User: What surface does this nanobody cover on its target, a DUF1318 domain-containing protein from Gammaproteobacteria?

Target: MKKFLVSTFIALLTLSSVTISTASHAQQMTLQQAMDQLQQAKANGWVGEQPNGYLGVVEQTATAQQIAERINEARRQEYTRIAEENDIAVADVELLAGKRAIERSASGHFIKVDGQWRKKP

Starting nanobody: QVQLVESGGGLVQAGGSLRLSCAASGSITSTSLLGWYRQAPGKQREVVATSVSVDSTSYADSVKGRFTISRDNDKNTVDLQMNNLKPEDTADYYCRALELLPGGTFKGYWGQGTQVTVSS

Reply: It covers a mostly helical surface, where the target's nonpolar I82, V93, L95 and L96 lie among polar N86, acidic D92 and basic K99 and R100. Numbering runs sequentially along each chain, not by an antibody scheme. Every structure here is predicted, and every outcome is computed from those structures rather than measured.

User: What does the binder substitution V52→A do?

Reply: V52, in CDR2, rests against target D92 and L95. The variant comes out behind in the prediction and has no reliable pose. Alanine probably leaves too little side chain to fill that spot.

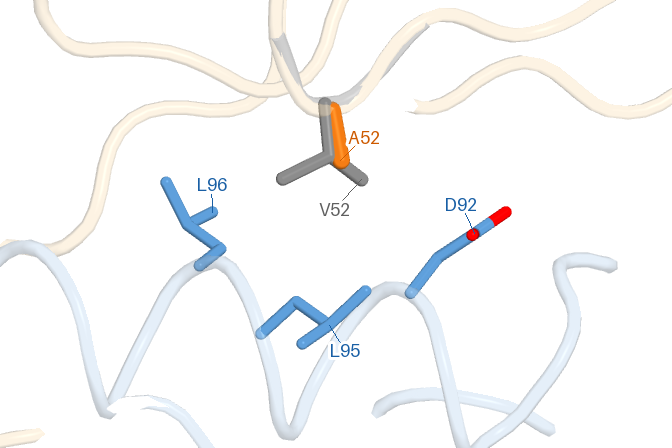
V52→A overlaid on the earlier pose near target D92, L95 and L96, with the old side chain gray, the new one orange and target residues blue. In every panel, a dashed line is a polar contact in that particular model; the discussion ignores those that don't recur across predictions.

User: And L33→S + L98→R + L101→R?

Reply: L33, in CDR1, contacts target D92. In CDR3, L98 meets target N86, while L101 grazes target R100 and R104. The calculation disfavors this set and cannot place it confidently. Lost packing or charge repulsion could be responsible, but no substitution is isolated.

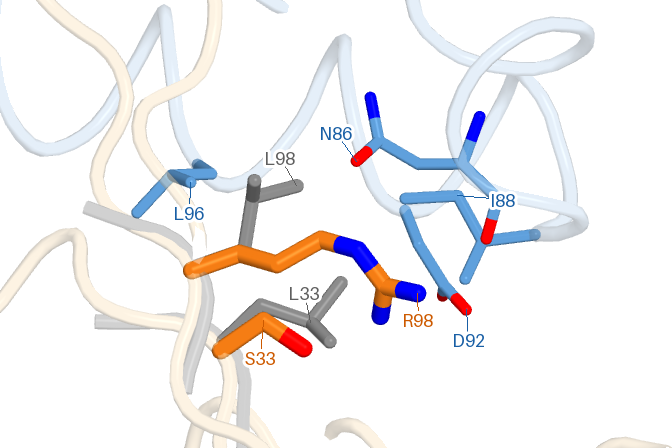
L98→R and L33→S overlaid on the earlier pose near target N86, I88, D92 and L96.

User: What about T31→Y?

Reply: T31, in CDR1, lies against target R100. The prediction comes out about level, so the starting design stays. Tyrosine finds no lasting contact, and the pose shifts, separating binder L100 from target A97 and binder F106 from target V93. These losses don't explain the tie.

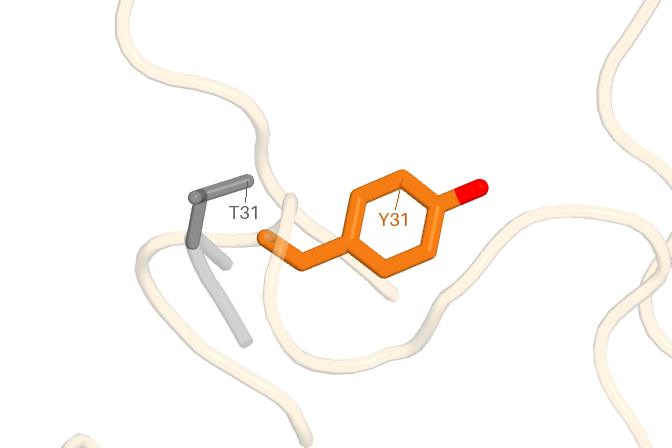
T31→Y with the old binder overlaid on the new pose and no target residue close enough to draw.

User: And T31→D?

Reply: Replacing the same threonine beside target R100, it comes out ahead in the prediction and becomes the current lead. Aspartate keeps the packing and adds a salt bridge to R100. That pairing apparently outweighs the like charge of nearby target E103 and the loss of binder L100's backbone hydrogen bond to R100.

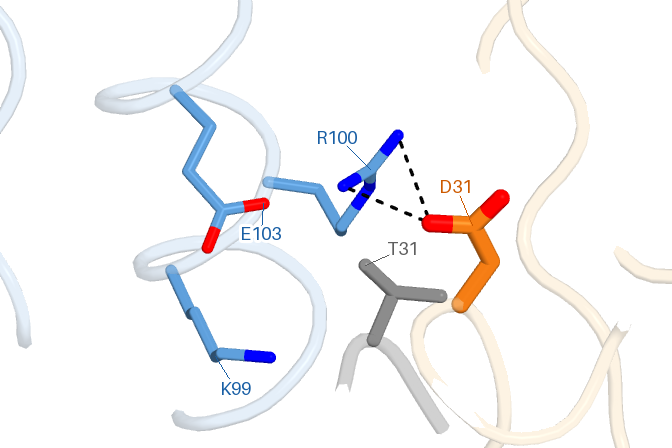
T31→D beside target K99, R100 and E103.

User: How does S32→D + L98→H + F106→M fare?

Reply: S32, in CDR1, brushes target L96, L98 contacts target N86, and F106, in CDR3, sits on target I82, V93 and L96. The combination falls far behind in the prediction. Without a dependable pose, the cause is unclear.

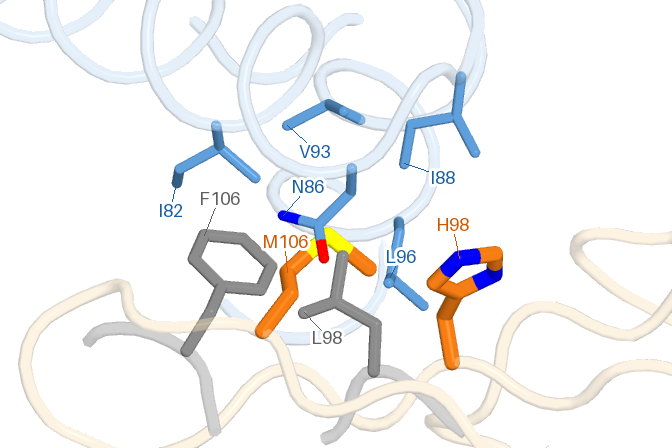
F106→M and L98→H near target I82, N86, I88, V93 and L96.

User: What happens with L33→F?

Reply: In the current lead, L33 nestles against target I88 and D92. Phenylalanine is disfavored by the calculation. Its pose is uncertain, though a rigid ring may fit this space less well than leucine.

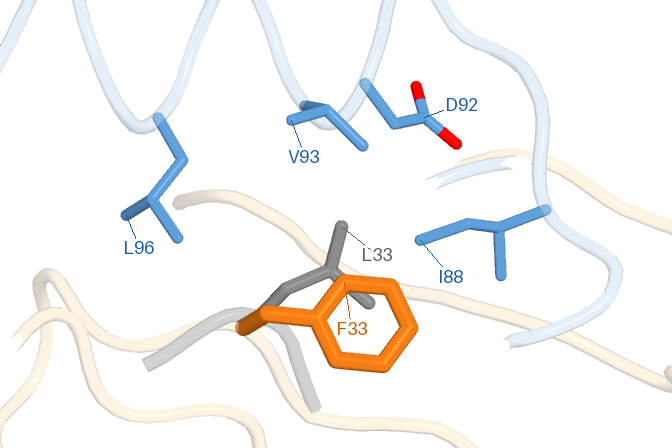
L33→F overlaid on the earlier pose near target I88, D92, V93 and L96.

User: And L33→M + V52→L + F106→L?

Reply: L33 touches target I88 and D92, V52 touches D92, L95 and L96, and F106 touches I82, V93 and L96. The calculation strongly disfavors the trio, and no trustworthy pose emerges. All three remain hydrophobic, which suggests that shape matters too.

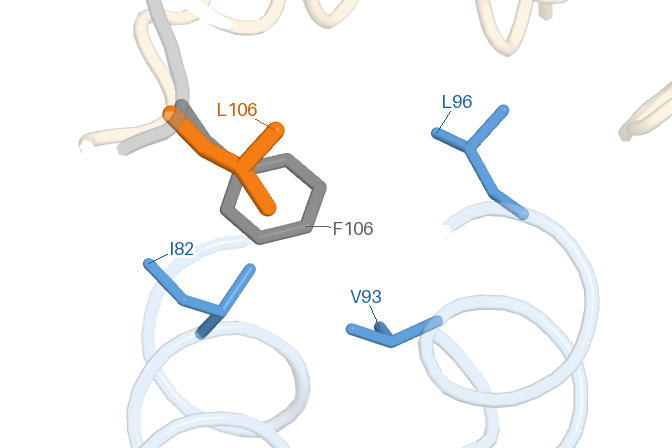
F106→L overlaid on the earlier pose near target I82, V93 and L96.

User: What does V52→L do alone?

Reply: It replaces the valine against target D92, L95 and L96, and comes out far behind in the prediction, again without a settled pose. It could therefore account for the previous step. With alanine also losing, the site seems sized for valine.

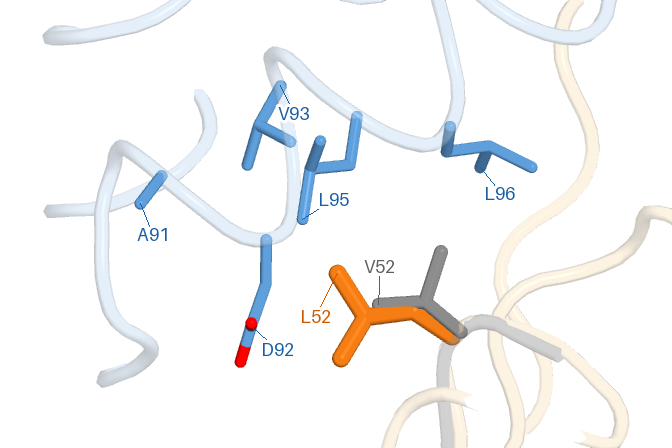
V52→L overlaid on the earlier pose near target D92, L95 and L96.

User: How about F106→Q?

Reply: F106 covers target I82, V93 and L96. Glutamine is strongly favored by the calculation, and this variant becomes the current lead. Q106 still contacts I82 and hydrogen-bonds to target E85 and N86, so its amide probably suits this polar edge.

The pose also shifts, which may contribute. Binder L33 gains target L96, binder L100 trades target R100 for I82, and binder P102 meets target R104, while binder L101 loses its backbone hydrogen bond to R104.

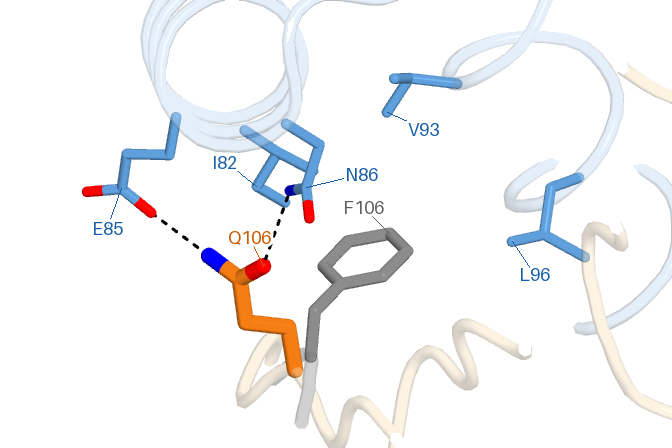
F106→Q among target I82, E85, N86, V93 and L96.

User: What does L33→F do in this pose?

Reply: L33 now contacts target I88, D92 and L96. The substitution lands far behind in the prediction. The ring keeps D92 and L96 but loses I88. Binder S58 loses its hydrogen bond to target D92, and binder Y37 and R96 lose theirs to target N86, although R96 gains one to that residue's backbone. The extra bulk seems to unsettle the neighboring polar network.

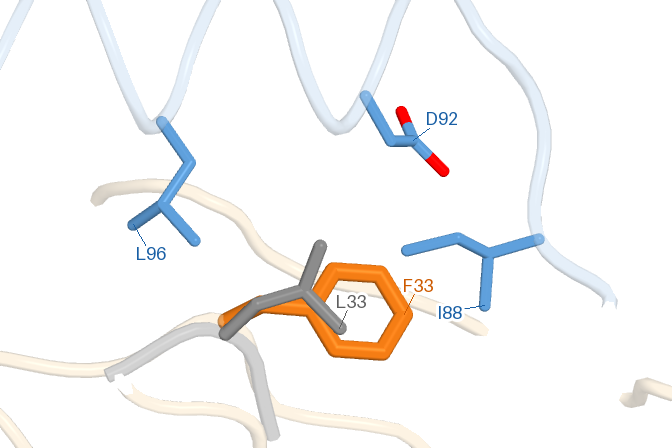
L33→F beside target I88, D92 and L96.

User: And L33→M + L98→M + G104→V?

Reply: L33 sits on target I88, D92 and L96, L98 on N86, and G104, in CDR3, just reaches E78. This set is heavily disfavored by the calculation. M33 only skims I88 and L96, M98 moves to L96, and V104 rests on E78. Looser packing at binder position 33 is a plausible cause, but it isn't isolated.

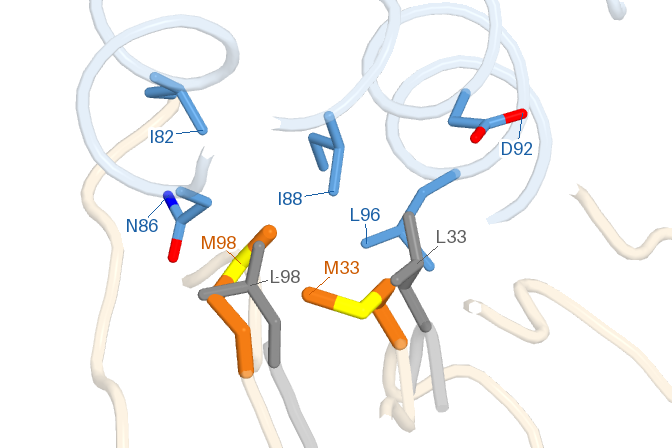
L98→M and L33→M near target I82, N86, I88, D92 and L96.

User: What about G108→S?

Reply: G108, in CDR3, has no persistent target contact. Serine comes out behind in the prediction. It makes no steady contact either, but binder L33 loses target I88 while binder R96 settles against target N86. The effect may be indirect, through the loop's shape.

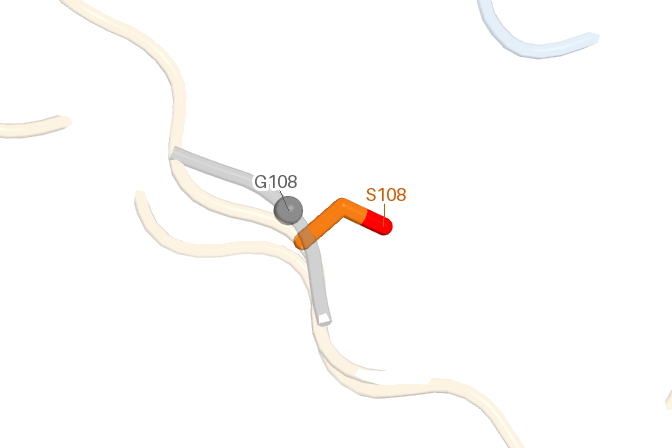
G108→S with no target residue close enough to draw.

User: And P102→R?

Reply: P102, in CDR3, leans on target R104. The calculation has no real preference, so the current lead stays. Arginine only grazes R104, suggesting that proline's contact contributes little.

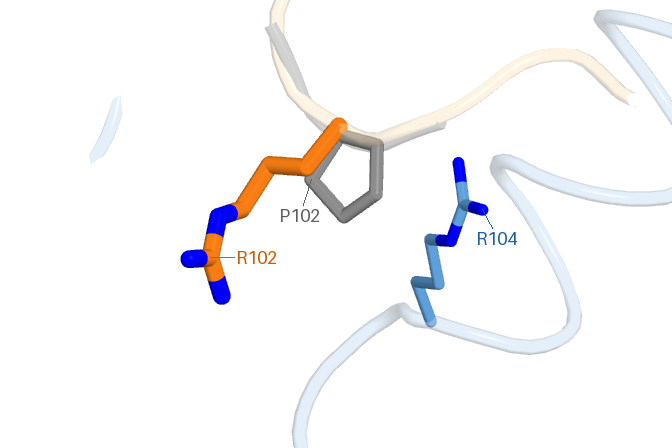
P102→R beside target R104.

User: How does S32→E fare?

Reply: S32 lightly touches target L96. The calculation disfavors glutamate. It touches L96 just as lightly and finds no charged partner, while binder L33 loses target I88, which may be the real cost.

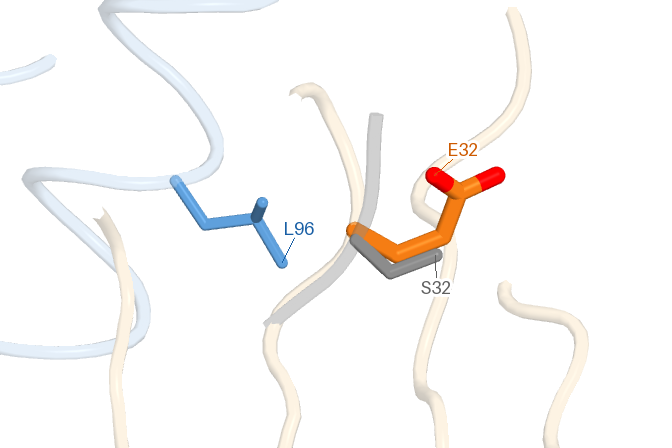
S32→E near target L96, with the old binder overlaid on the new pose.

User: What about S53→T + P102→R + G104→F?

Reply: S53, in CDR2, has no regular contact, P102 rests on target R104, and G104 brushes target E78. Together they come out ahead in the prediction, giving a new current lead. T53 meets target K99, and F104 spreads across target R75, E78 and Y79. R102 sits near the like-charged target R104, and binder L33 loses target L96. Since P102→R alone was neutral, the added packing probably helps, though T53 and F104 cannot be credited separately.

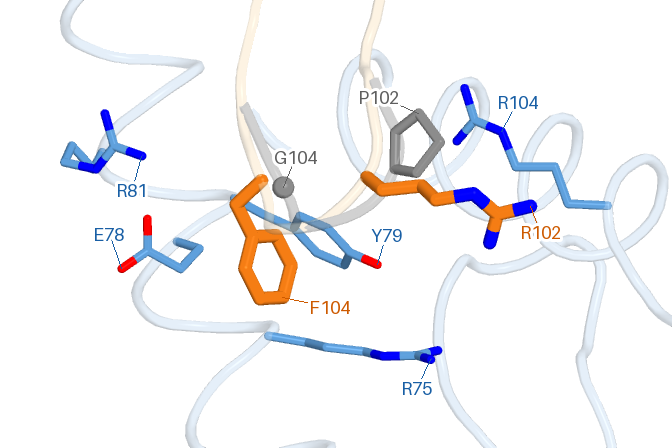
G104→F and P102→R near target R75, E78, Y79, R81 and R104.

User: And L98→Y?

Reply: L98 lies against target N86. Tyrosine is strongly disfavored by the calculation. It reaches target I88 and L96 as well as N86, and binder R96 gains contacts with I88 and N86's backbone. However, binder L33 loses I88, and framework residues Y37 and V47 lose hydrogen bonds to target N86 and D87. The ring probably crowds out its neighbors.

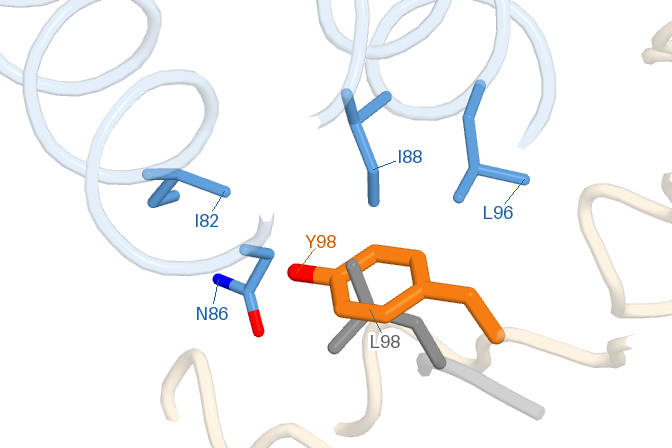
L98→Y among target I82, N86, I88 and L96.

User: Which design is best overall?

Reply: The one carrying T31→D + S53→T + P102→R + G104→F + F106→Q comes out far ahead of the start in the prediction, with a confidently modelled interface.

Its sequence: QVQLVESGGGLVQAGGSLRLSCAASGSITSDSLLGWYRQAPGKQREVVATSVTVDSTSYADSVKGRFTISRDNDKNTVDLQMNNLKPEDTADYYCRALELLRGFTQKGYWGQGTQVTVSS

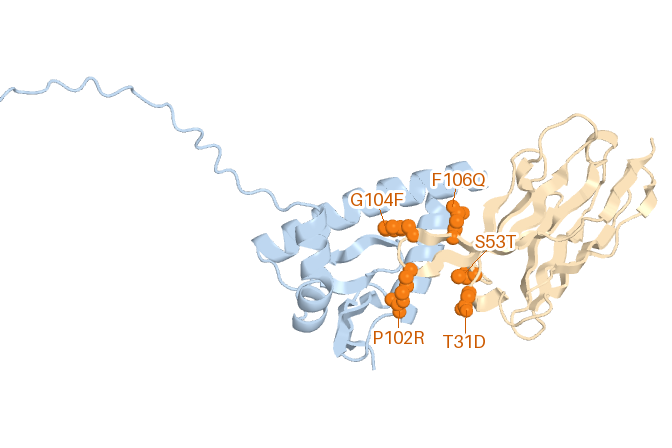
The final complex, with the target pale blue, the binder pale orange and side chains that differ from the start as orange spheres.

User: What does this target want from a binder?

Reply: The predictions favor a closely fitted core: binder L33 against target I88 and D92, V52 against D92, L95 and L96, and L98 against N86, with binder L100 covering target I82, L96 and A97. Hydrogen bonds surround it, from binder Y37 and R96 to target N86, V47 to D87, and T50 and S58 to D92.

They also favor an acid at binder position 31 for target R100, and glutamine at 106 for target E85 and N86. Threonine at 53 and phenylalanine at 104 are favored as part of a combination, while 102 tolerates proline or arginine. They disfavor aromatic rings at 33 or 98, shrinking or enlarging V52, glutamate at 32 and serine at 108.